The target is an endoribonuclease L-PSP/chorismate mutase-like protein from leotiomyceta.

Target sequence: MPIKGGWDPNTGEFYKEINAQIDQAFANVDLALKTAGGKGWSQVYRVNSYHVPINNEALEAMVRNFRKWMPDHEPLWTCVGVTRLGEDDMRVEIEVVAHDPK

Starting minibinder sequence: DRIRVSAELRDDFVIVEIENLDTGELVFVFVDKNAENAEDEPEFSDGVDIDVQYERDGNDIYVRVYIDEDDTIDFRLDD

The predicted pose of the binder on its target:
């Protein structure tokens, strides 16, 4: 079960702008799913996301990425506002559940 | 009693908003409006028992939110 923030995988730094950080979080999840032997977002049926803060801009970025990465389906998505995540600059954390890779 | 719930159909989603007024926690549950059914039990820090149930019947969408064992809130949305 991958749990990913929006850090740059090469530097470990976070984009300060929320759309860029969320875009990167989706890419990080895709990499984790494929590294585990799956097909990526196409197998995801459940998403939990955690936001600092939870607001319309963050939610719209999530929906835009859902449509980009999962054009043929929509997962059940639980979206939670929290006061802090694991890193000071982390504004989003995404946890997914996906069907078995095969 | 201290849980505020709303549900609406927006774009391709049914959006269930749940606010715990005792803790200040805010959770949204997004369900694909074309799903036949779905269920989610979002967790809150004070342990309140929340169960969100979604069901589509033709063009009618039903959402029922259970709050602890005694309370339910129902919504009927028309797609």
């Amino acid at each position: 079960m991958p749990i990913k923030g929006g850090w740059d995988p090469n530097t470990g730094e976070f984009y300060k702008e929320i759309n860029a950080q969320i875009d990167q979080a989706f890419a990080n999840v895709d990499l984790a799913l494929k590294t585990a032997g799956g097909k990526g977002w196409s197998q995801v049926y459940r998403v939990n996301s955690y936001h600092v803060p939870i607001n319309n801009e963050a939610l719209e970025a999530m929906v835009r990425n859902f449509r980009k990465w999962m054009p043929d389906h929509e997962p059940l998505w639980t979206c939670v506002g929290v006061t802090r995540l694991g890193e000071d600059d982390m504004r989003v954390e995404i946890e997914v559940v996906a069907h078995d890779p095969k | 009693d201290r849980i505020r719930v709303s549900a609406e159909l927006r774009d391709d989603f049914v959006i269930v908003e749940i606010e715990n007024l005792d803790t200040g926690e805010l959770v949204f549950v997004f369900v694909d409006k074309n799903a036949e059914n779905a269920e989610d039990e979002p967790e809150f820090s004070d342990g309140v028992d929340i169960d969100v149930q979604y069901e589509r019947d033709g063009n009618d969408i039903y959402v029922r939110v259970y709050i602890d064992e005694d309370d339910t809130i129902d919504f009927r949305l028309d797609d």

Every structure and every change in binding described here comes from computation, not from measurement.

## Step 1: position 13

We begin with p.Phe13Trp, in the binder's second strand, and it is predicted to be helpful. The starting design cannot be placed reliably on the target, so we have no old contacts to compare. Trp13, however, settles against the target's Phe66, Glu74 and Trp77, and its larger ring probably provides an anchor. This becomes our template, the design that further mutations must improve on.

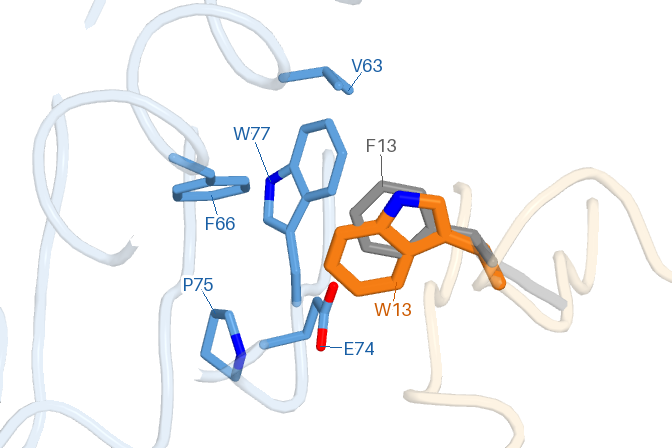
The p.Phe13Trp site with target Phe66, Glu74 and Trp77, with the old side chain gray, the new one orange and target residues blue. In every panel, a dashed line is a polar contact in that particular model; only those that persist from model to model count as bonds in the text.

## Step 2: position 28

With p.Phe28Pro, in the third strand, the design is far less likely to bind, by the model. Phe28 rests against the target's Ile54 and Leu59 and makes a backbone hydrogen bond with Cys79. Proline has no backbone NH and fits strands poorly, which may explain why the variant has no dependable pose. We keep Phe28.

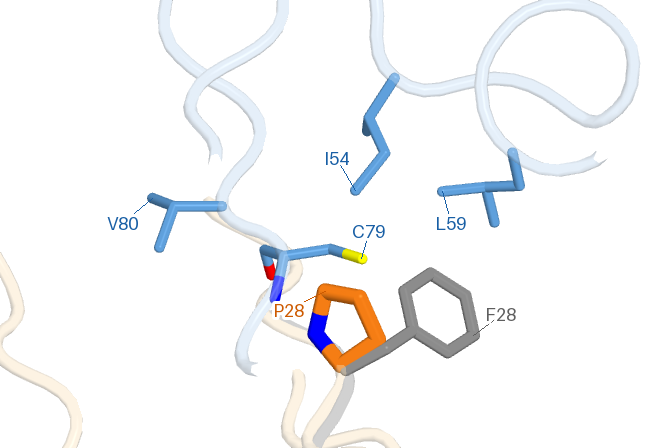
The p.Phe28Pro variant laid onto the earlier design's pose, near target Ile54, Leu59 and Cys79.

## Step 3: position 32

Further along that strand, p.Asp32Gln is predicted to be very harmful. Asp32 lies against the target's Glu74, an awkward meeting of negative charges. Glutamine removes the charge, yet the model can no longer place the binder with confidence. Perhaps the longer side chain does not fit. The template stays as it is.

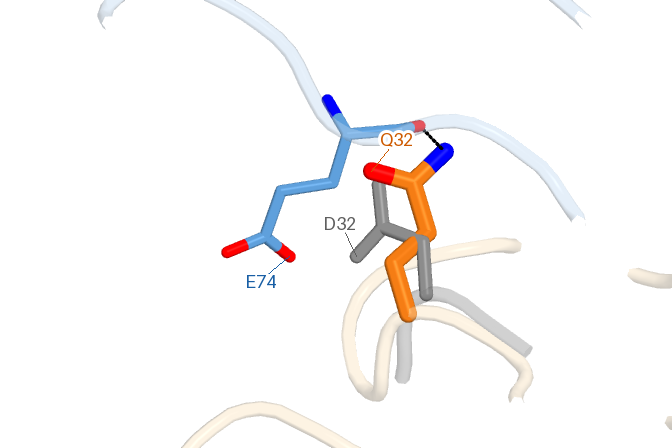
The p.Asp32Gln site beside target Glu74.

## Step 4: position 27

Next comes p.Val27Ile, and predicted affinity is higher. Both side chains touch the target's Val80, so no new partner explains the gain. Isoleucine keeps the branched shape that suits a strand, and its extra carbon may fill the space better. We carry it forward.

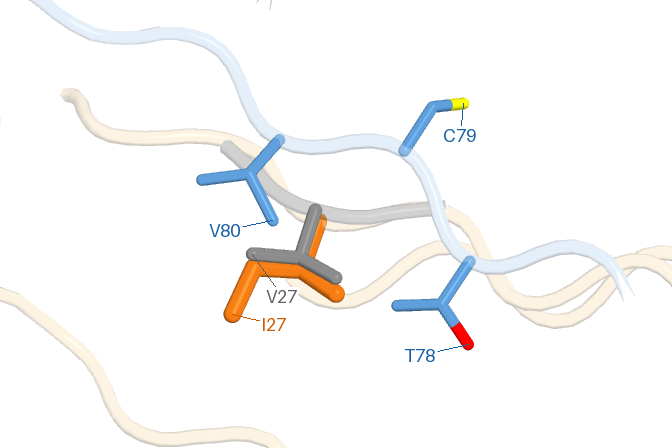
The p.Val27Ile site with target Thr78, Cys79 and Val80.

## Step 5: positions 12 and 28

The pair p.Asp12Glu + p.Phe28Met is predicted to stabilize the complex. In a binder loop, Glu12 forms a salt bridge with the target's Arg67 that the shorter aspartate lacks, though it remains near the negative Glu74 and now touches it. Met28 keeps the Leu59 contact and the backbone bond to Cys79, but gives up packing against Ile54 and Cys79. The binder's Phe30 also loses touch with Cys79. We cannot credit either mutation alone, and both enter the template.

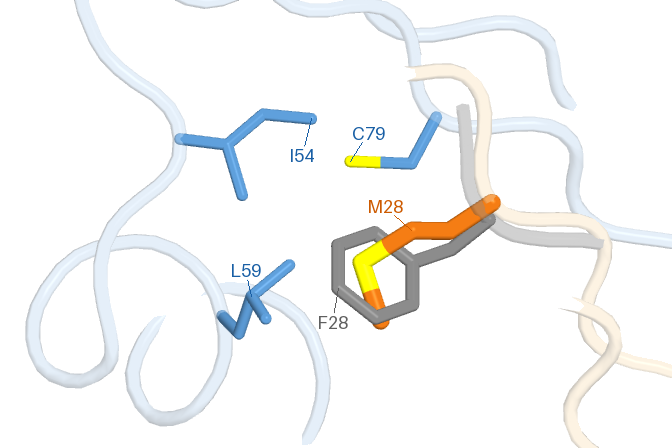
The p.Phe28Met site with target Ile54, Leu59 and Cys79.

## Step 6: position 40

In the fourth strand, p.Asp40Gln gives what is expected to be a much weaker binder. Asp40 makes a salt bridge with the target's Arg46 and a hydrogen bond to Thr78. Gln40 hydrogen-bonds to both, and to Asn48 as well, but it is neutral. Added hydrogen bonds apparently cannot replace the charge pair, so Asp40 stays.

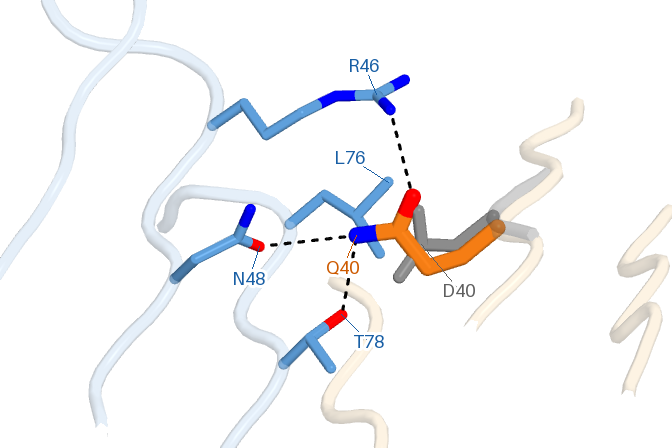
The p.Asp40Gln site with target Arg46, Asn48 and Thr78.

## Step 7: position 13

Predicted affinity is lower with p.Trp13Arg. Arginine gains a salt bridge with the target's Glu74, but it sits near the positive Arg67 and gives up tryptophan's packing against Phe66 and Trp77. Nearby, the binder's Glu12 loses contact with Glu74, while its Ala38 meets target Leu76. This site seems to value a broad ring over a charge pair, and we keep Trp13.

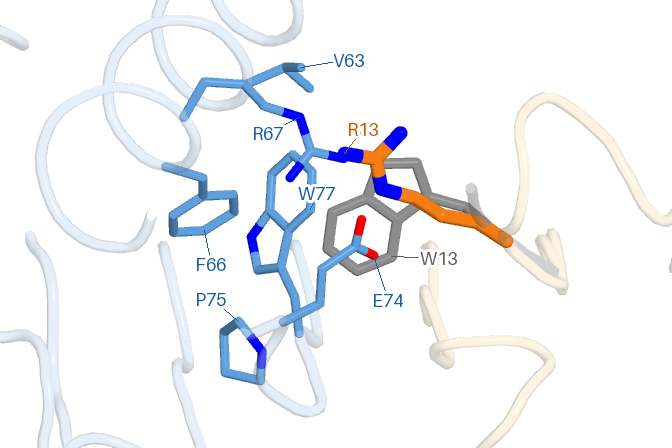
The p.Trp13Arg site with target Phe66, Arg67, Glu74 and Trp77.

## Step 8: position 32

Now we take p.Asp32Ser, which is expected to make a stronger binder. Serine replaces aspartate's repulsion of the target's Glu74 with a hydrogen bond, and the binder's Phe30 picks up target Leu59. Recall that glutamine is neutral too and fares badly, so the likely requirement is a donor that is also small. Ser32 joins the template.

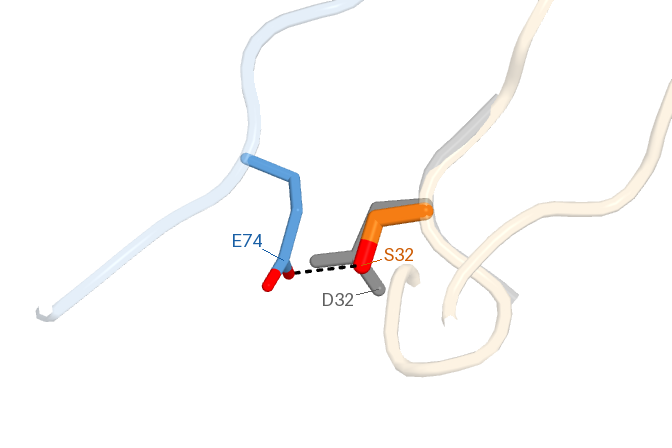
The p.Asp32Ser site beside target Glu74.

## Step 9: position 35

The loop mutation p.Ala35Phe is predicted to destabilize the complex severely. Neither residue has a lasting contact with the target, so the effect looks indirect. The binder's Ser32 loses its hydrogen bond to Glu74, Glu12 its packing there, and Trp13 its contact with Trp77. New contacts from Phe30 to target Cys79 and Asp40 to target Leu76 do not compensate. The bulky ring may distort the loop, and Ala35 remains.

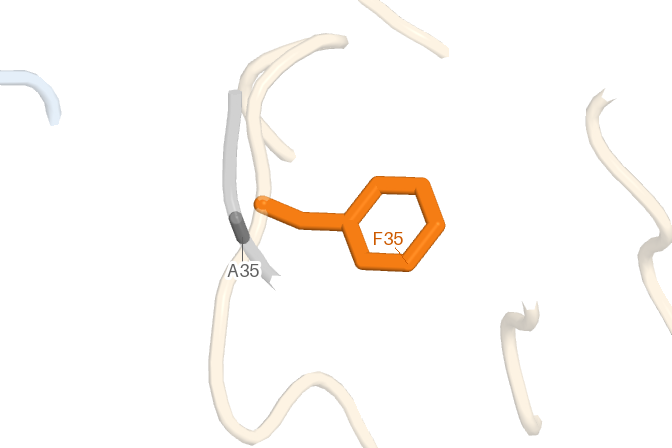
The p.Ala35Phe site, with no target residue close enough to draw.

## Step 10: position 29

Back in the third strand, p.Val29Asn makes binding far less likely, by the model. Val29 only grazes the target's Leu76, Trp77 and Thr78. Asparagine adds a hydrogen bond to Thr78, and the binder's Asp40 meets Leu76, so the contacts do not explain the drop. Valine may simply support the strand better, and we retain it.

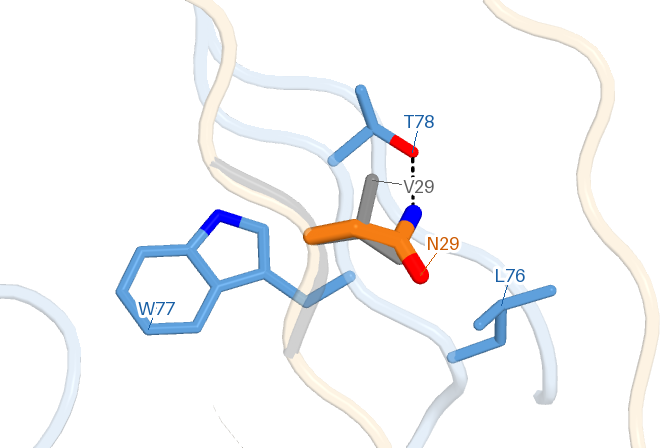
The p.Val29Asn site with target Leu76, Trp77 and Thr78.

## Step 11: position 39

The charge reversal p.Glu39Arg, in the fourth strand, is predicted to be harmless, though no improvement. Either residue just brushes the target's Leu76, with no charged partner there to tell them apart. The template keeps Glu39.

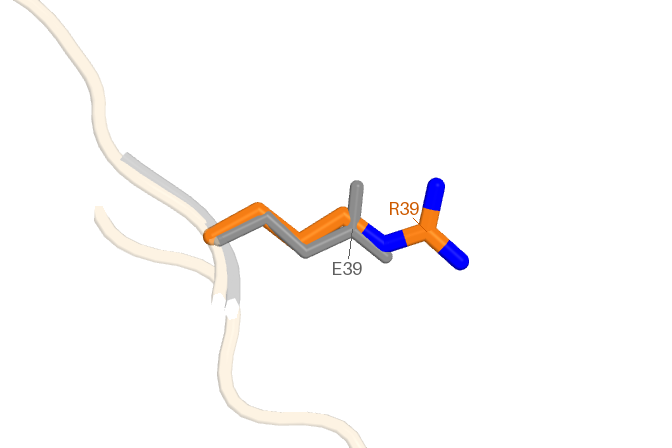
The p.Glu39Arg site, with no target residue near enough to show.

## Step 12: positions 28 and 38

For p.Met28Trp + p.Ala38Arg, predicted affinity is much lower. In the current template, Met28 nestles against the target's Ile54 and Leu59 and holds the backbone bond to Cys79, while Ala38 skims Leu76. With both enlarged, no reliable pose emerges. Crowding is plausible, but we cannot say at which site. Neither mutation is kept.

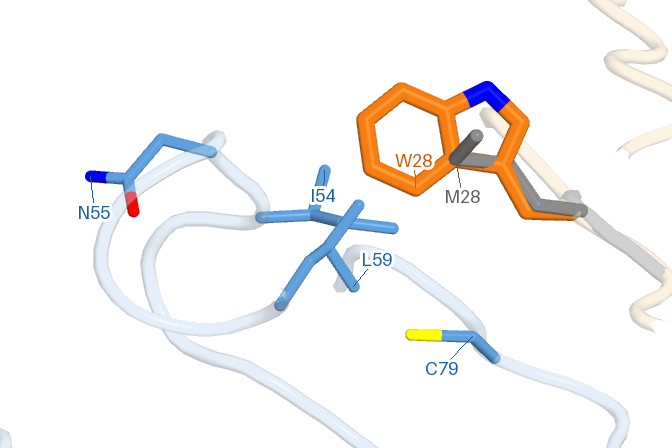
The p.Met28Trp site with target Ile54, Leu59 and Cys79.

## Step 13: position 25

Near the start of the third strand, p.Glu25Gln is predicted to be helpful. Glu25 has no persistent target contact, whereas Gln25 hydrogen-bonds to the backbone of the target's Gly81. An amide can donate a hydrogen bond where a carboxylate cannot, which probably helps fasten this end of the strand. We adopt it.

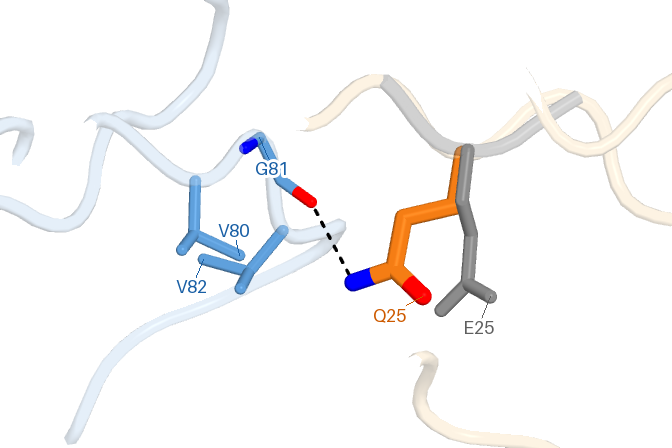
The p.Glu25Gln site with target Val80, Gly81 and Val82.

## Step 14: position 30

With p.Phe30Val, we expect a weaker binder. Valine preserves both the backbone bond and the packing with the target's Trp77. Elsewhere, the binder's Met28 gains target Cys79, but Trp13 loses Trp77 and Glu12 no longer leans on Glu74. The smaller side chain may leave this cluster underfilled, so Phe30 stays.

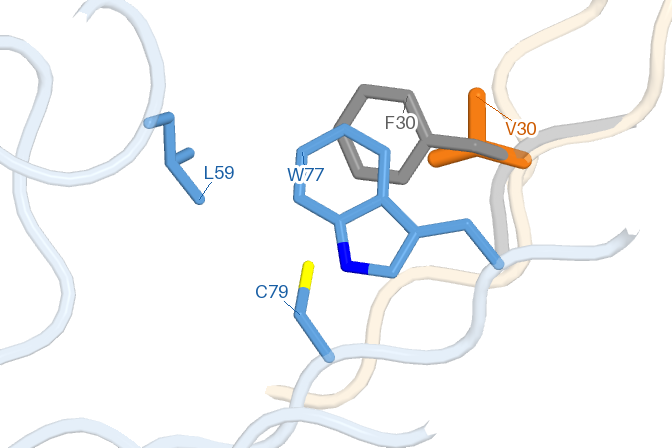
The p.Phe30Val site with target Leu59, Trp77 and Cys79.

## Step 15: position 39

We meet p.Glu39Arg again, now with Gln25 present, and predicted affinity is essentially unchanged. As before, both side chains only graze the target's Leu76, suggesting that charge here matters little. Glu39 remains.

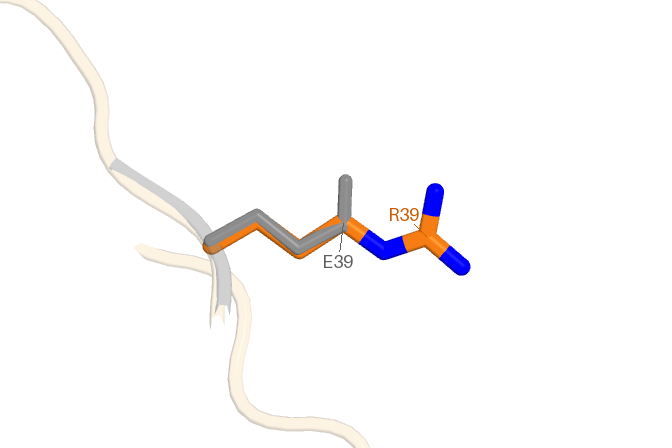
The p.Glu39Arg site in this template, with no target residue within drawing range.

## Step 16: positions 12 and 30

Together, p.Glu12Tyr + p.Phe30Trp are predicted to be neutral for binding. Tyr12 trades the salt bridge with the target's Arg67 for a hydrogen bond and packing, and still touches Glu74. Trp30 keeps both interactions with target Trp77 and reaches Val63. The binder's Met28 and Ala38 gain Cys79 and Leu76 respectively, while Trp13 loses Trp77. Gains and losses may cancel, and the template is unchanged.

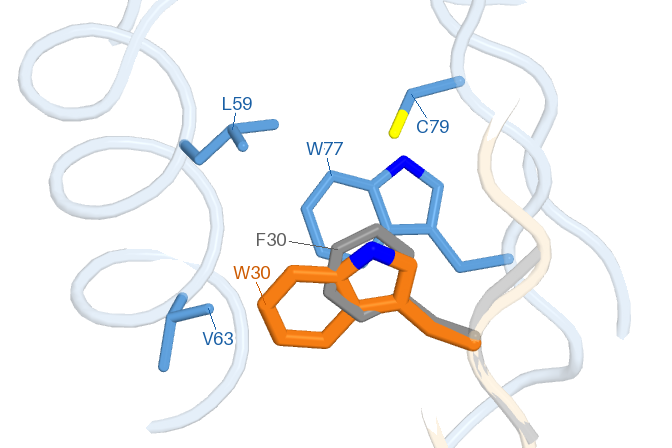
The p.Phe30Trp site with target Leu59, Val63 and Trp77.

## The design and its target

The best design is the template from step 13, carrying p.Asp12Glu + p.Phe13Trp + p.Glu25Gln + p.Val27Ile + p.Phe28Met + p.Asp32Ser. It is expected to be a far stronger binder than the start, and its interface is modelled with confidence.

Final sequence: DRIRVSAELRDEWVIVEIENLDTGQLIMVFVSKNAENAEDEPEFSDGVDIDVQYERDGNDIYVRVYIDEDDTIDFRLDD

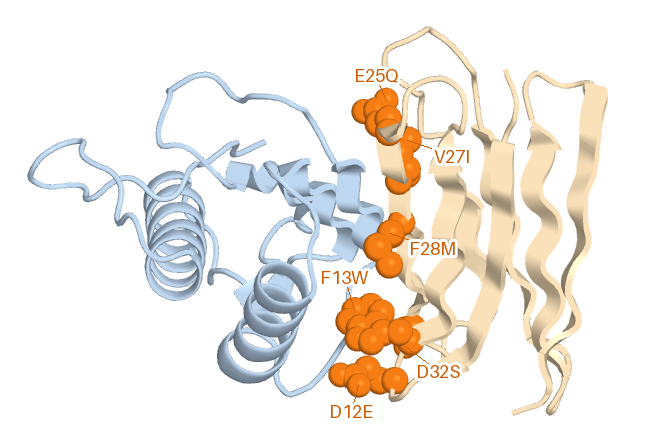
The whole final complex, with the target pale blue, the binder pale orange and side chains that differ from the start as orange spheres.

So what does this target want? The predictions favor a binder strand paired with the target's own, through backbone bonds from Leu26, Met28 and Phe30 to target Gly81, Cys79 and Trp77. Along it they favor hydrophobic side chains: Leu26 against Ile54, Ile27 against Val80, Met28 against Leu59, Val29 against Thr78 and Val31 against Leu76. They also favor aromatic rings around target Trp77, with tryptophan at binder position 13 and a ring at 30.

Around that core, the preferred polar residues are an amide at 25 for the target's Gly81 backbone, a small donor at 32 for Glu74, and a negative charge at 40 for Arg46. Glu12 pairs with target Arg67, though its own contribution is never isolated, and position 39 tolerates either charge.

The predictions argue against proline at 28, asparagine at 29, valine at 30, arginine at 13, glutamine at 32 or 40, a bulky ring at 35, and enlarging 28 and 38 together. An added hydrogen bond or salt bridge does not appear to pay when it costs a good fit or an existing charge pair.